A lysine on one of the target's helices stands out at this site, with a glycine beside it and a tyrosine one turn farther along. The target is a bacterial TetR family transcriptional regulator, and the binder is a helical minibinder of 94 residues. Every structure and binding effect described here is a computed prediction, and nothing has been measured.

Target sequence: MAFTDYETEQLHKALLKETRRCAVTLGMKKTSVDQLTKAIGIAKGSFYKFYESKEMAFFAVLESIHSELYGVADHALSEANGLPPSERAAEAVLAVCRRLSDTGDMVFIENDAKLLLQRLPEDVKNVHYHDDETHIRQLLEKYDLVPSRGISLAAATVRGLILTISHKEQIGELYPQVLETLVYGACRELFK

Starting binder sequence: QSLYDLGAMFRALVKRILEILKQNGITDPEVLDAMSDYIYTKAADIDDSDLPDEEKEAKLAALLAEFQGMSADELVVLARKAYEQRQAELAANQ

In the starting model, the binder's helix 2 lies across that lysine, K44, and its neighbours G45 and Y48, while helix 1 reaches the target around E52 and P121. Each design places mutations in the template, meaning the best binder so far, which at first is the starting sequence.

What does R86E do in binder helix 4, where the arginine only grazes the target's M1? The design comes out behind the template in the prediction, with no reliable bound arrangement. So faint a contact does not explain the loss, and the binder keeps R86.

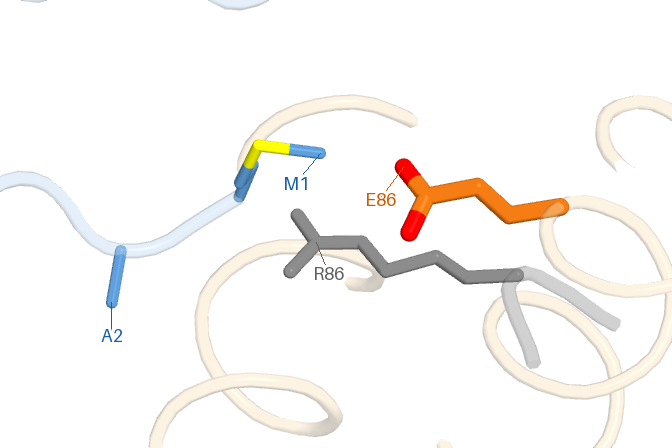
R86E near target M1 and A2, with the old side chain in gray, the new one in orange and target residues in blue. Here and below, any dashes link polar atoms that lie close in one sampled model; the text follows the consensus of the predictions, so the two can differ.

How does T41Y fare in helix 2, where the threonine hydrogen bonds to the backbone of target G45? It lands far behind in the prediction, and the binder cannot be placed with confidence. A glycine lets a partner helix come very close, so there is probably too little room for a tyrosine ring.

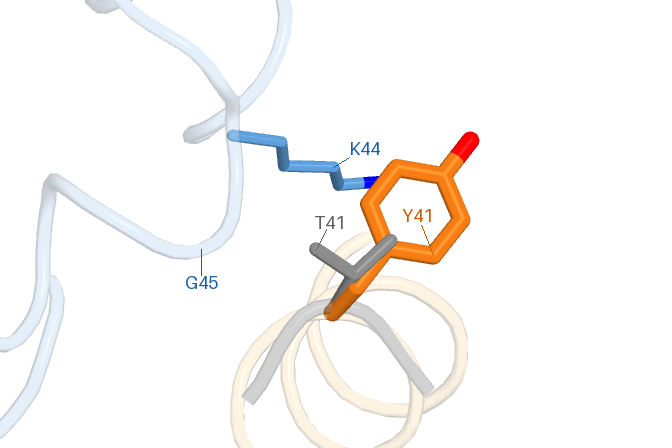
T41Y beside target K44 and G45.

What about E30L/D37Y in helix 2, where E30 brushes target M1 and A2, and D37 lightly meets target M1, G45, S46 and K49? The prediction puts this pair far behind, without a convincing complex. The tyrosine may crowd the surface around target G45, but its effect cannot be separated from that of the leucine.

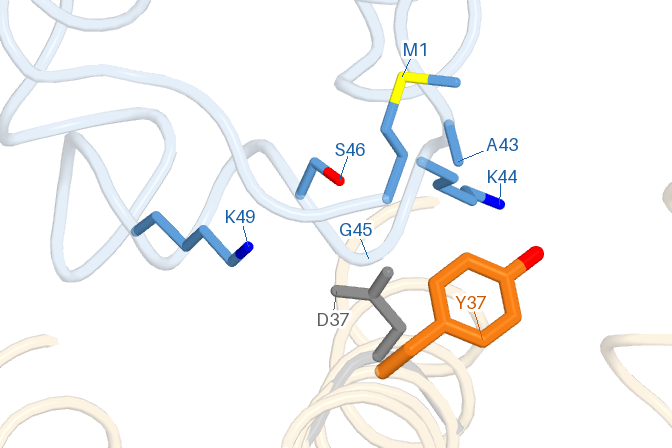
D37Y with target M1, A43, K44, G45, S46 and K49.

What if R86I puts a branched hydrophobic residue in place of the arginine that skims target M1? This design comes out far behind in the prediction and has no dependable placement. Since glutamate and isoleucine both do worse, arginine may support the binder's own fold or charge balance, though the contacts leave the cause open.

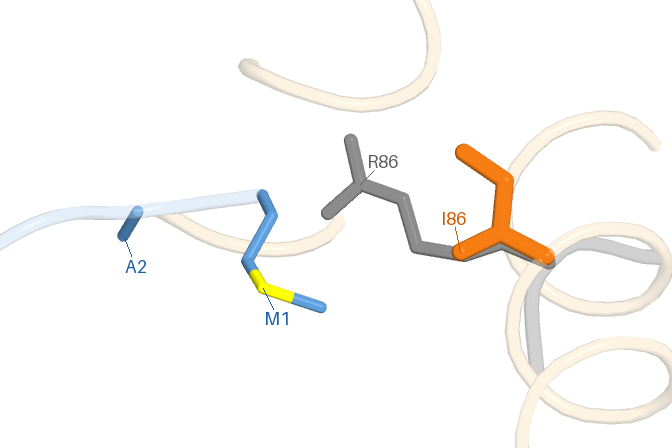
R86I near target M1 and A2.

Where does D37L/A43K stand, given that in helix 2 D37 sits loosely against target M1, G45, S46 and K49, and A43 has no lasting contact? It comes out far ahead in the prediction and becomes the template. Binder L37 rests on target A43 and G45, binder K43 lies against target Y48, and binder D47 gains a hydrogen bond to that tyrosine. Meanwhile, the salt bridge from binder D33 to target K49 disappears, as does the hydrogen bond from binder T41 to the target's G45 backbone.

Leucine probably suits this patch of small residues because it covers them without burying a charge, and the long carbon stem of lysine can shield an aromatic ring. The mutations arrive together, however, so neither can claim the gain alone.

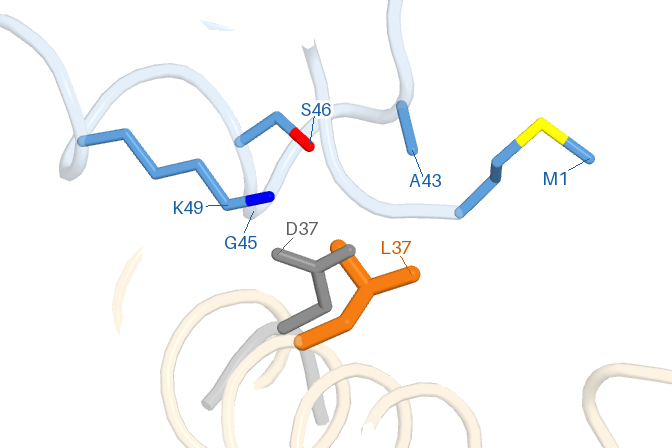
D37L among target M1, A43, G45, S46 and K49.

What follows from D45K, at a helix 2 aspartate that forms a salt bridge with target K44? The design falls far behind the new template in the prediction, and no trustworthy complex emerges. The likely reason is that an attraction becomes a repulsion, with one lysine facing another.

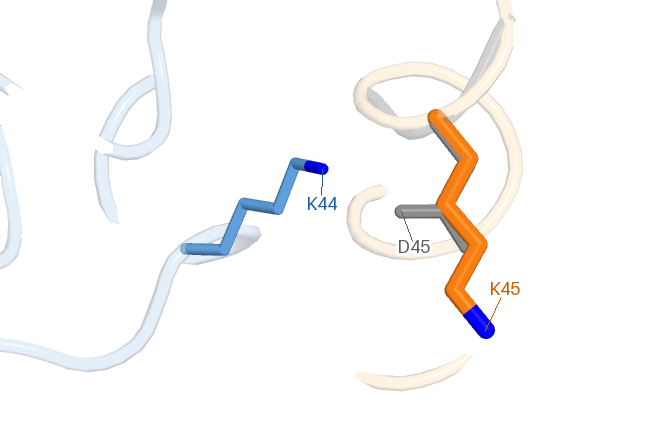
D45K opposite target K44.

How does Y4F compare, removing the hydroxyl from a helix 1 tyrosine that leans on target M56, P121 and V124? It comes out about level in the prediction, so the template keeps Y4. The phenylalanine meets target E55, M56, R119, L120 and P121. The contacts shift with no clear benefit, which suggests that the hydroxyl contributes little.

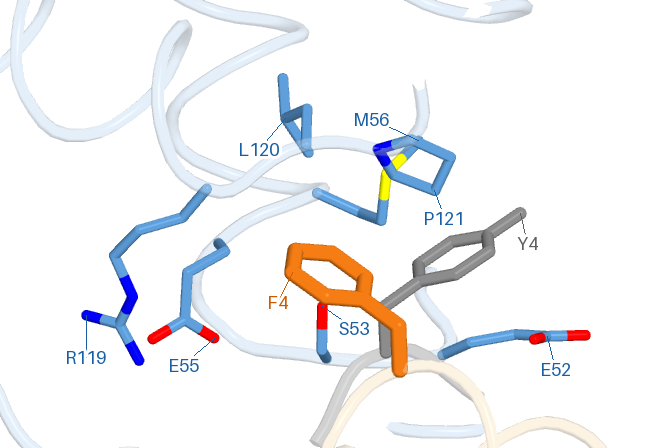
Y4F with target E55, M56, R119, L120 and P121.

What is the effect of A44E/D53E, when A44 in helix 2 nestles against target K44 and Y48, and D53 in helix 3 forms a salt bridge with target R119? In the prediction the pair trails far behind, with no well-defined binding position. Glutamate may be too large and too polar for the alanine's space, although lengthening the acid at binder position 53 could also contribute.

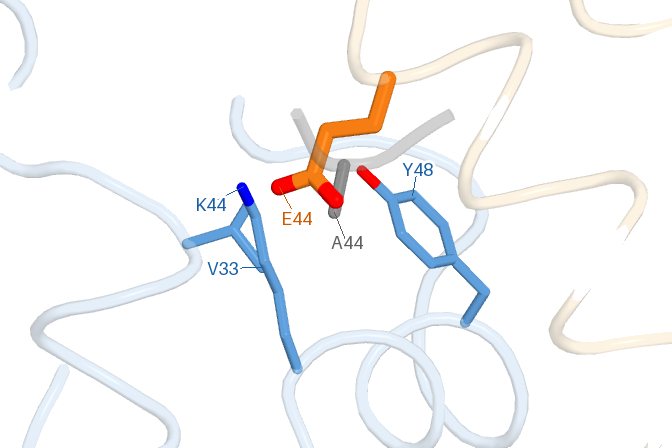
A44E beside target V33, K44 and Y48.

And R16N/A44D, which changes a helix 1 arginine with no stable target contact along with the alanine lying against target K44 and Y48? This design also ends far behind in the prediction, and its placement is uncertain. Neither acid at binder position 44 is tested alone, but both results suggest that a nearby lysine does not make a snug, largely nonpolar spot suitable for a carboxylate.

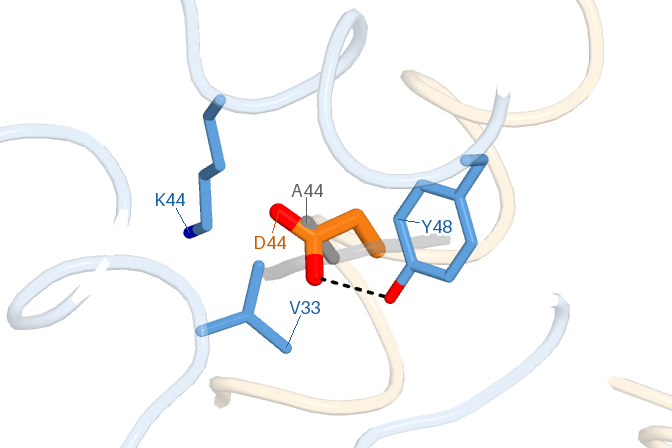
A44D beside target V33, K44 and Y48.

What happens with A8N/D48W? In helix 1, A8 just reaches target E52. In helix 2, D48 sits against target S32 and V33, hydrogen bonds to the backbone of V33 and D34, and forms a salt bridge with K44. The design comes out far behind in the prediction, lacking a credible bound structure. Bulky tryptophan cannot reproduce a carboxylate's hydrogen bonding or charge pairing, which probably explains much of the loss, though A8N may share in it.

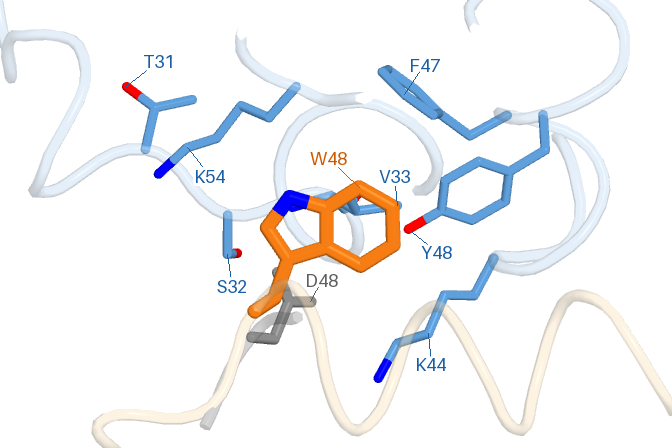
D48W laid onto the earlier design's pose, near target S32, V33, K44 and Y48.

How does the binder respond to Y40V, at a helix 2 tyrosine that covers target G45 and Y48? The prediction leaves it far behind and finds no settled way for it to bind. Valine is probably too short to span the glycine and reach the target's ring, and its branched side chain is also less suited to a helix.

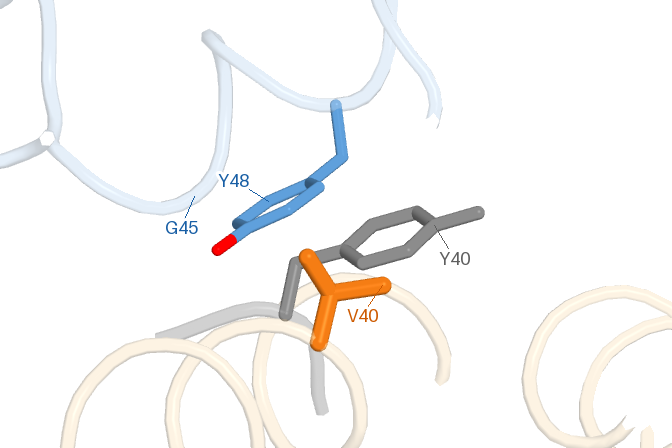
Y40V facing target G45 and Y48.

What comes of S36E/Y40F, which replaces a helix 2 serine that has no regular target partner and the same tyrosine over target G45 and Y48? The pair comes out ahead in the prediction, and both mutations join the template. Binder F40 keeps the contacts with target G45 and Y48, while binder E36 only brushes target K49. Phenylalanine may preserve the fit without a hydroxyl to accommodate, and glutamate may favor the helix or weakly attract the lysine. Either or both could account for the gain.

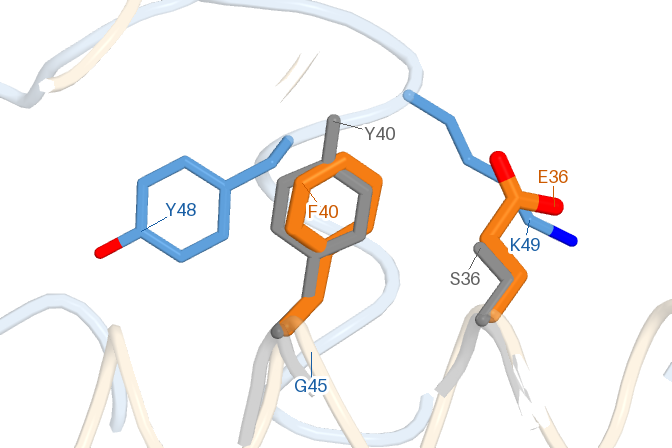
S36E/Y40F with target G45, Y48 and K49.

Where does D33R place, now that this helix 2 aspartate hydrogen bonds to the backbone of target A2? It finishes behind the template in the prediction. The arginine lies against target M1, and binder L37 picks up contact with target S46. These additions apparently fail to repay the lost hydrogen bond, and a positive charge may be less welcome near the target's amino terminus.

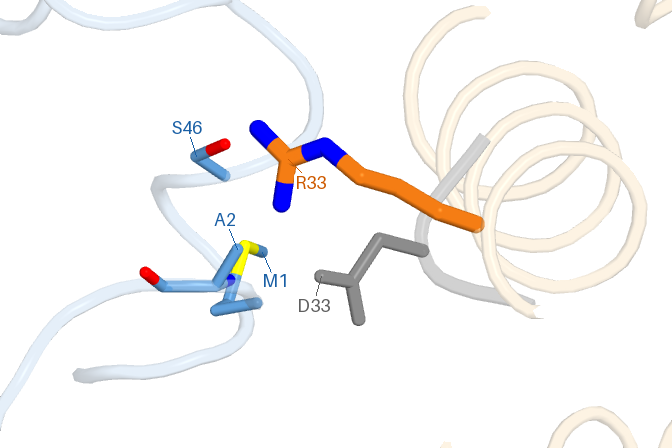
D33R near target M1, A2 and S46.

What does D45E do to the design, lengthening the acid that pairs with target K44? The result is behind in the prediction. Binder E45 makes only glancing contact with the lysine, and binder D48 loses its own salt bridge to it. Charge alone therefore seems insufficient: the shorter aspartate may hold target K44 where the neighbouring acid can also reach it.

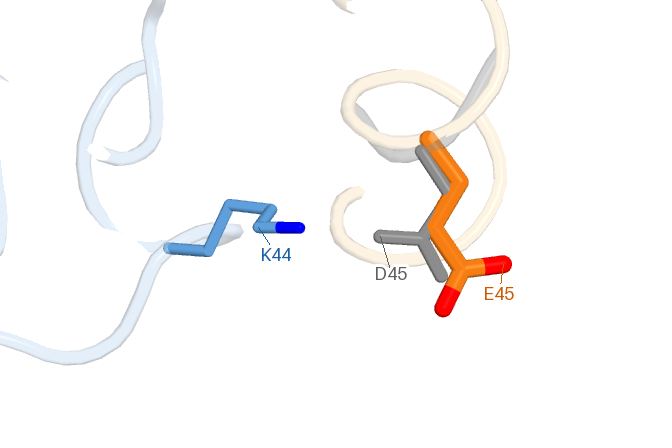
D45E opposite target K44.

How does Y4V turn out, with a small aliphatic residue replacing the helix 1 ring that rests on target M56, P121 and V124? It moves ahead in the prediction and is carried into the template. Valine sits against target E55 and P121. Taken with the level result for phenylalanine, this suggests that the position needs no ring and that a compact side chain lets helix 1 settle more comfortably, although the contacts alone do not establish why.

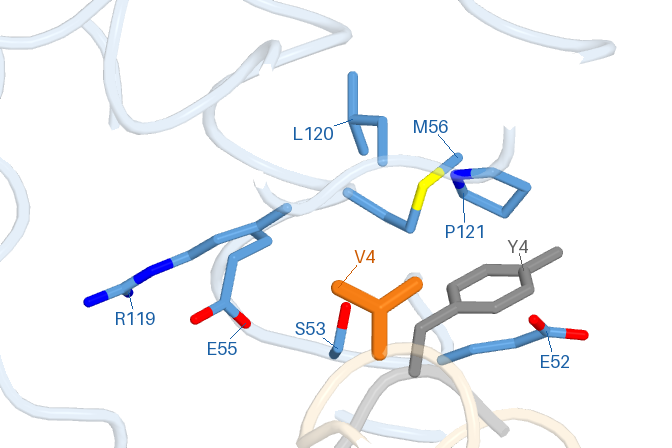
Y4V with target E55, M56, R119, L120 and P121.

What about F40A, at the phenylalanine lying across target G45 and Y48? The prediction places it far behind. Alanine still touches target G45 but no longer reaches Y48. Binder K43 gains a hydrogen bond to the backbone of target E52, and binder D48 presses against target K44, yet these do not compensate. As with valine at this position, the missing aromatic ring is the likely cause.

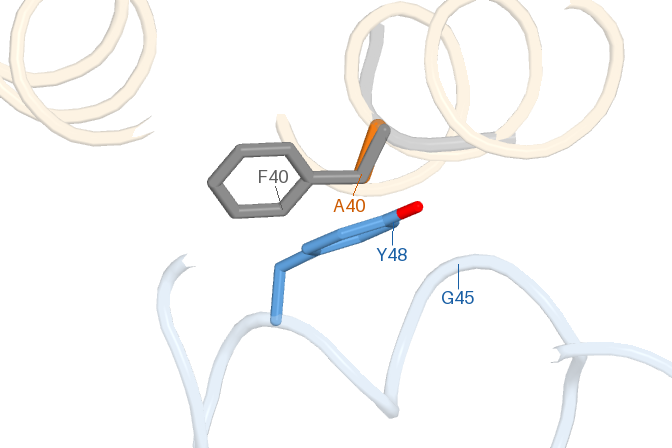
F40A facing target G45 and Y48.

How does R11E/D45Q compare? In helix 1, R11 hydrogen bonds to the backbone of target Y48 and lies along target E52 in a salt bridge, while binder D45 pairs with target K44. The design comes out far behind in the prediction, with no reliable bound geometry. Glutamate probably repels target E52, and neutral glutamine cannot form a salt bridge with the lysine, but how the loss divides between them is unknown.

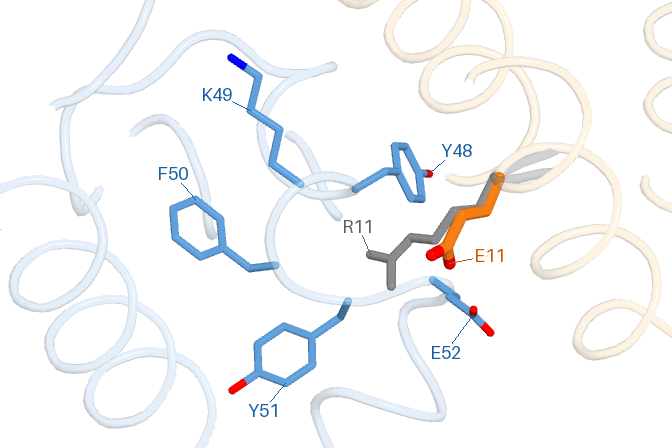
R11E laid onto the earlier design's pose, near target Y48, K49, F50, Y51 and E52.

The best design overall carries Y4V/S36E/D37L/Y40F/A43K. It comes out far ahead of the starting binder in the prediction, and its interface is modelled with confidence.

Final binder sequence: QSLVDLGAMFRALVKRILEILKQNGITDPEVLDAMELYIFTKKADIDDSDLPDEEKEAKLAALLAEFQGMSADELVVLARKAYEQRQAELAANQ

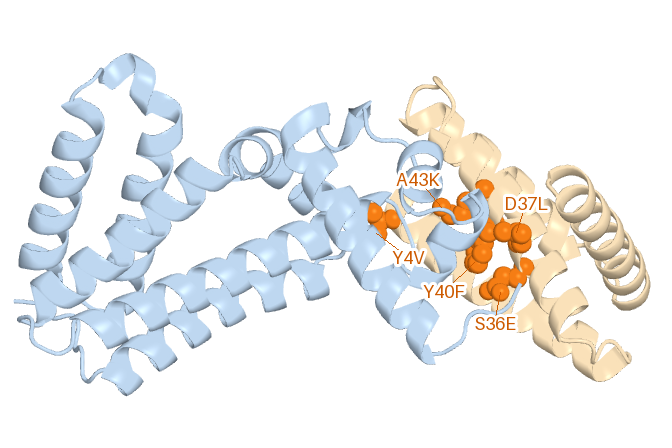
The whole final complex, with the target in pale blue, the binder in pale orange and side chains that differ from the start as orange spheres.

Against this target, the predictions favor a binder whose helix 2 combines close nonpolar packing with precisely placed acids. Leucine at binder position 37 covers target A43 and G45, an aromatic ring at 40 spans target G45 and Y48, and a small alanine at 44 fits against target K44 and Y48. Binder K43 and D47 add packing and hydrogen bonding to that tyrosine. Aspartates at binder positions 45 and 48 engage target K44, with the latter also holding the backbone of target V33 and D34.

Around this core, the predictions favor a compact valine at binder position 4 near target P121, and the best design retains R11 opposite target E52 and D53 opposite target R119. The support for binder L37 and K43, and for E36 and the choice of phenylalanine over tyrosine at 40, comes from paired mutations, as does the evidence at positions 11, 44, 48 and 53.

The predictions disfavor removing the ring at binder position 40, placing a bulky ring at 41, lengthening or reversing the acid at 45, putting arginine at 33, and exchanging R86 for glutamate or isoleucine. With less certainty, they also argue against acids at 11 or 44 and large aromatics at 37 or 48.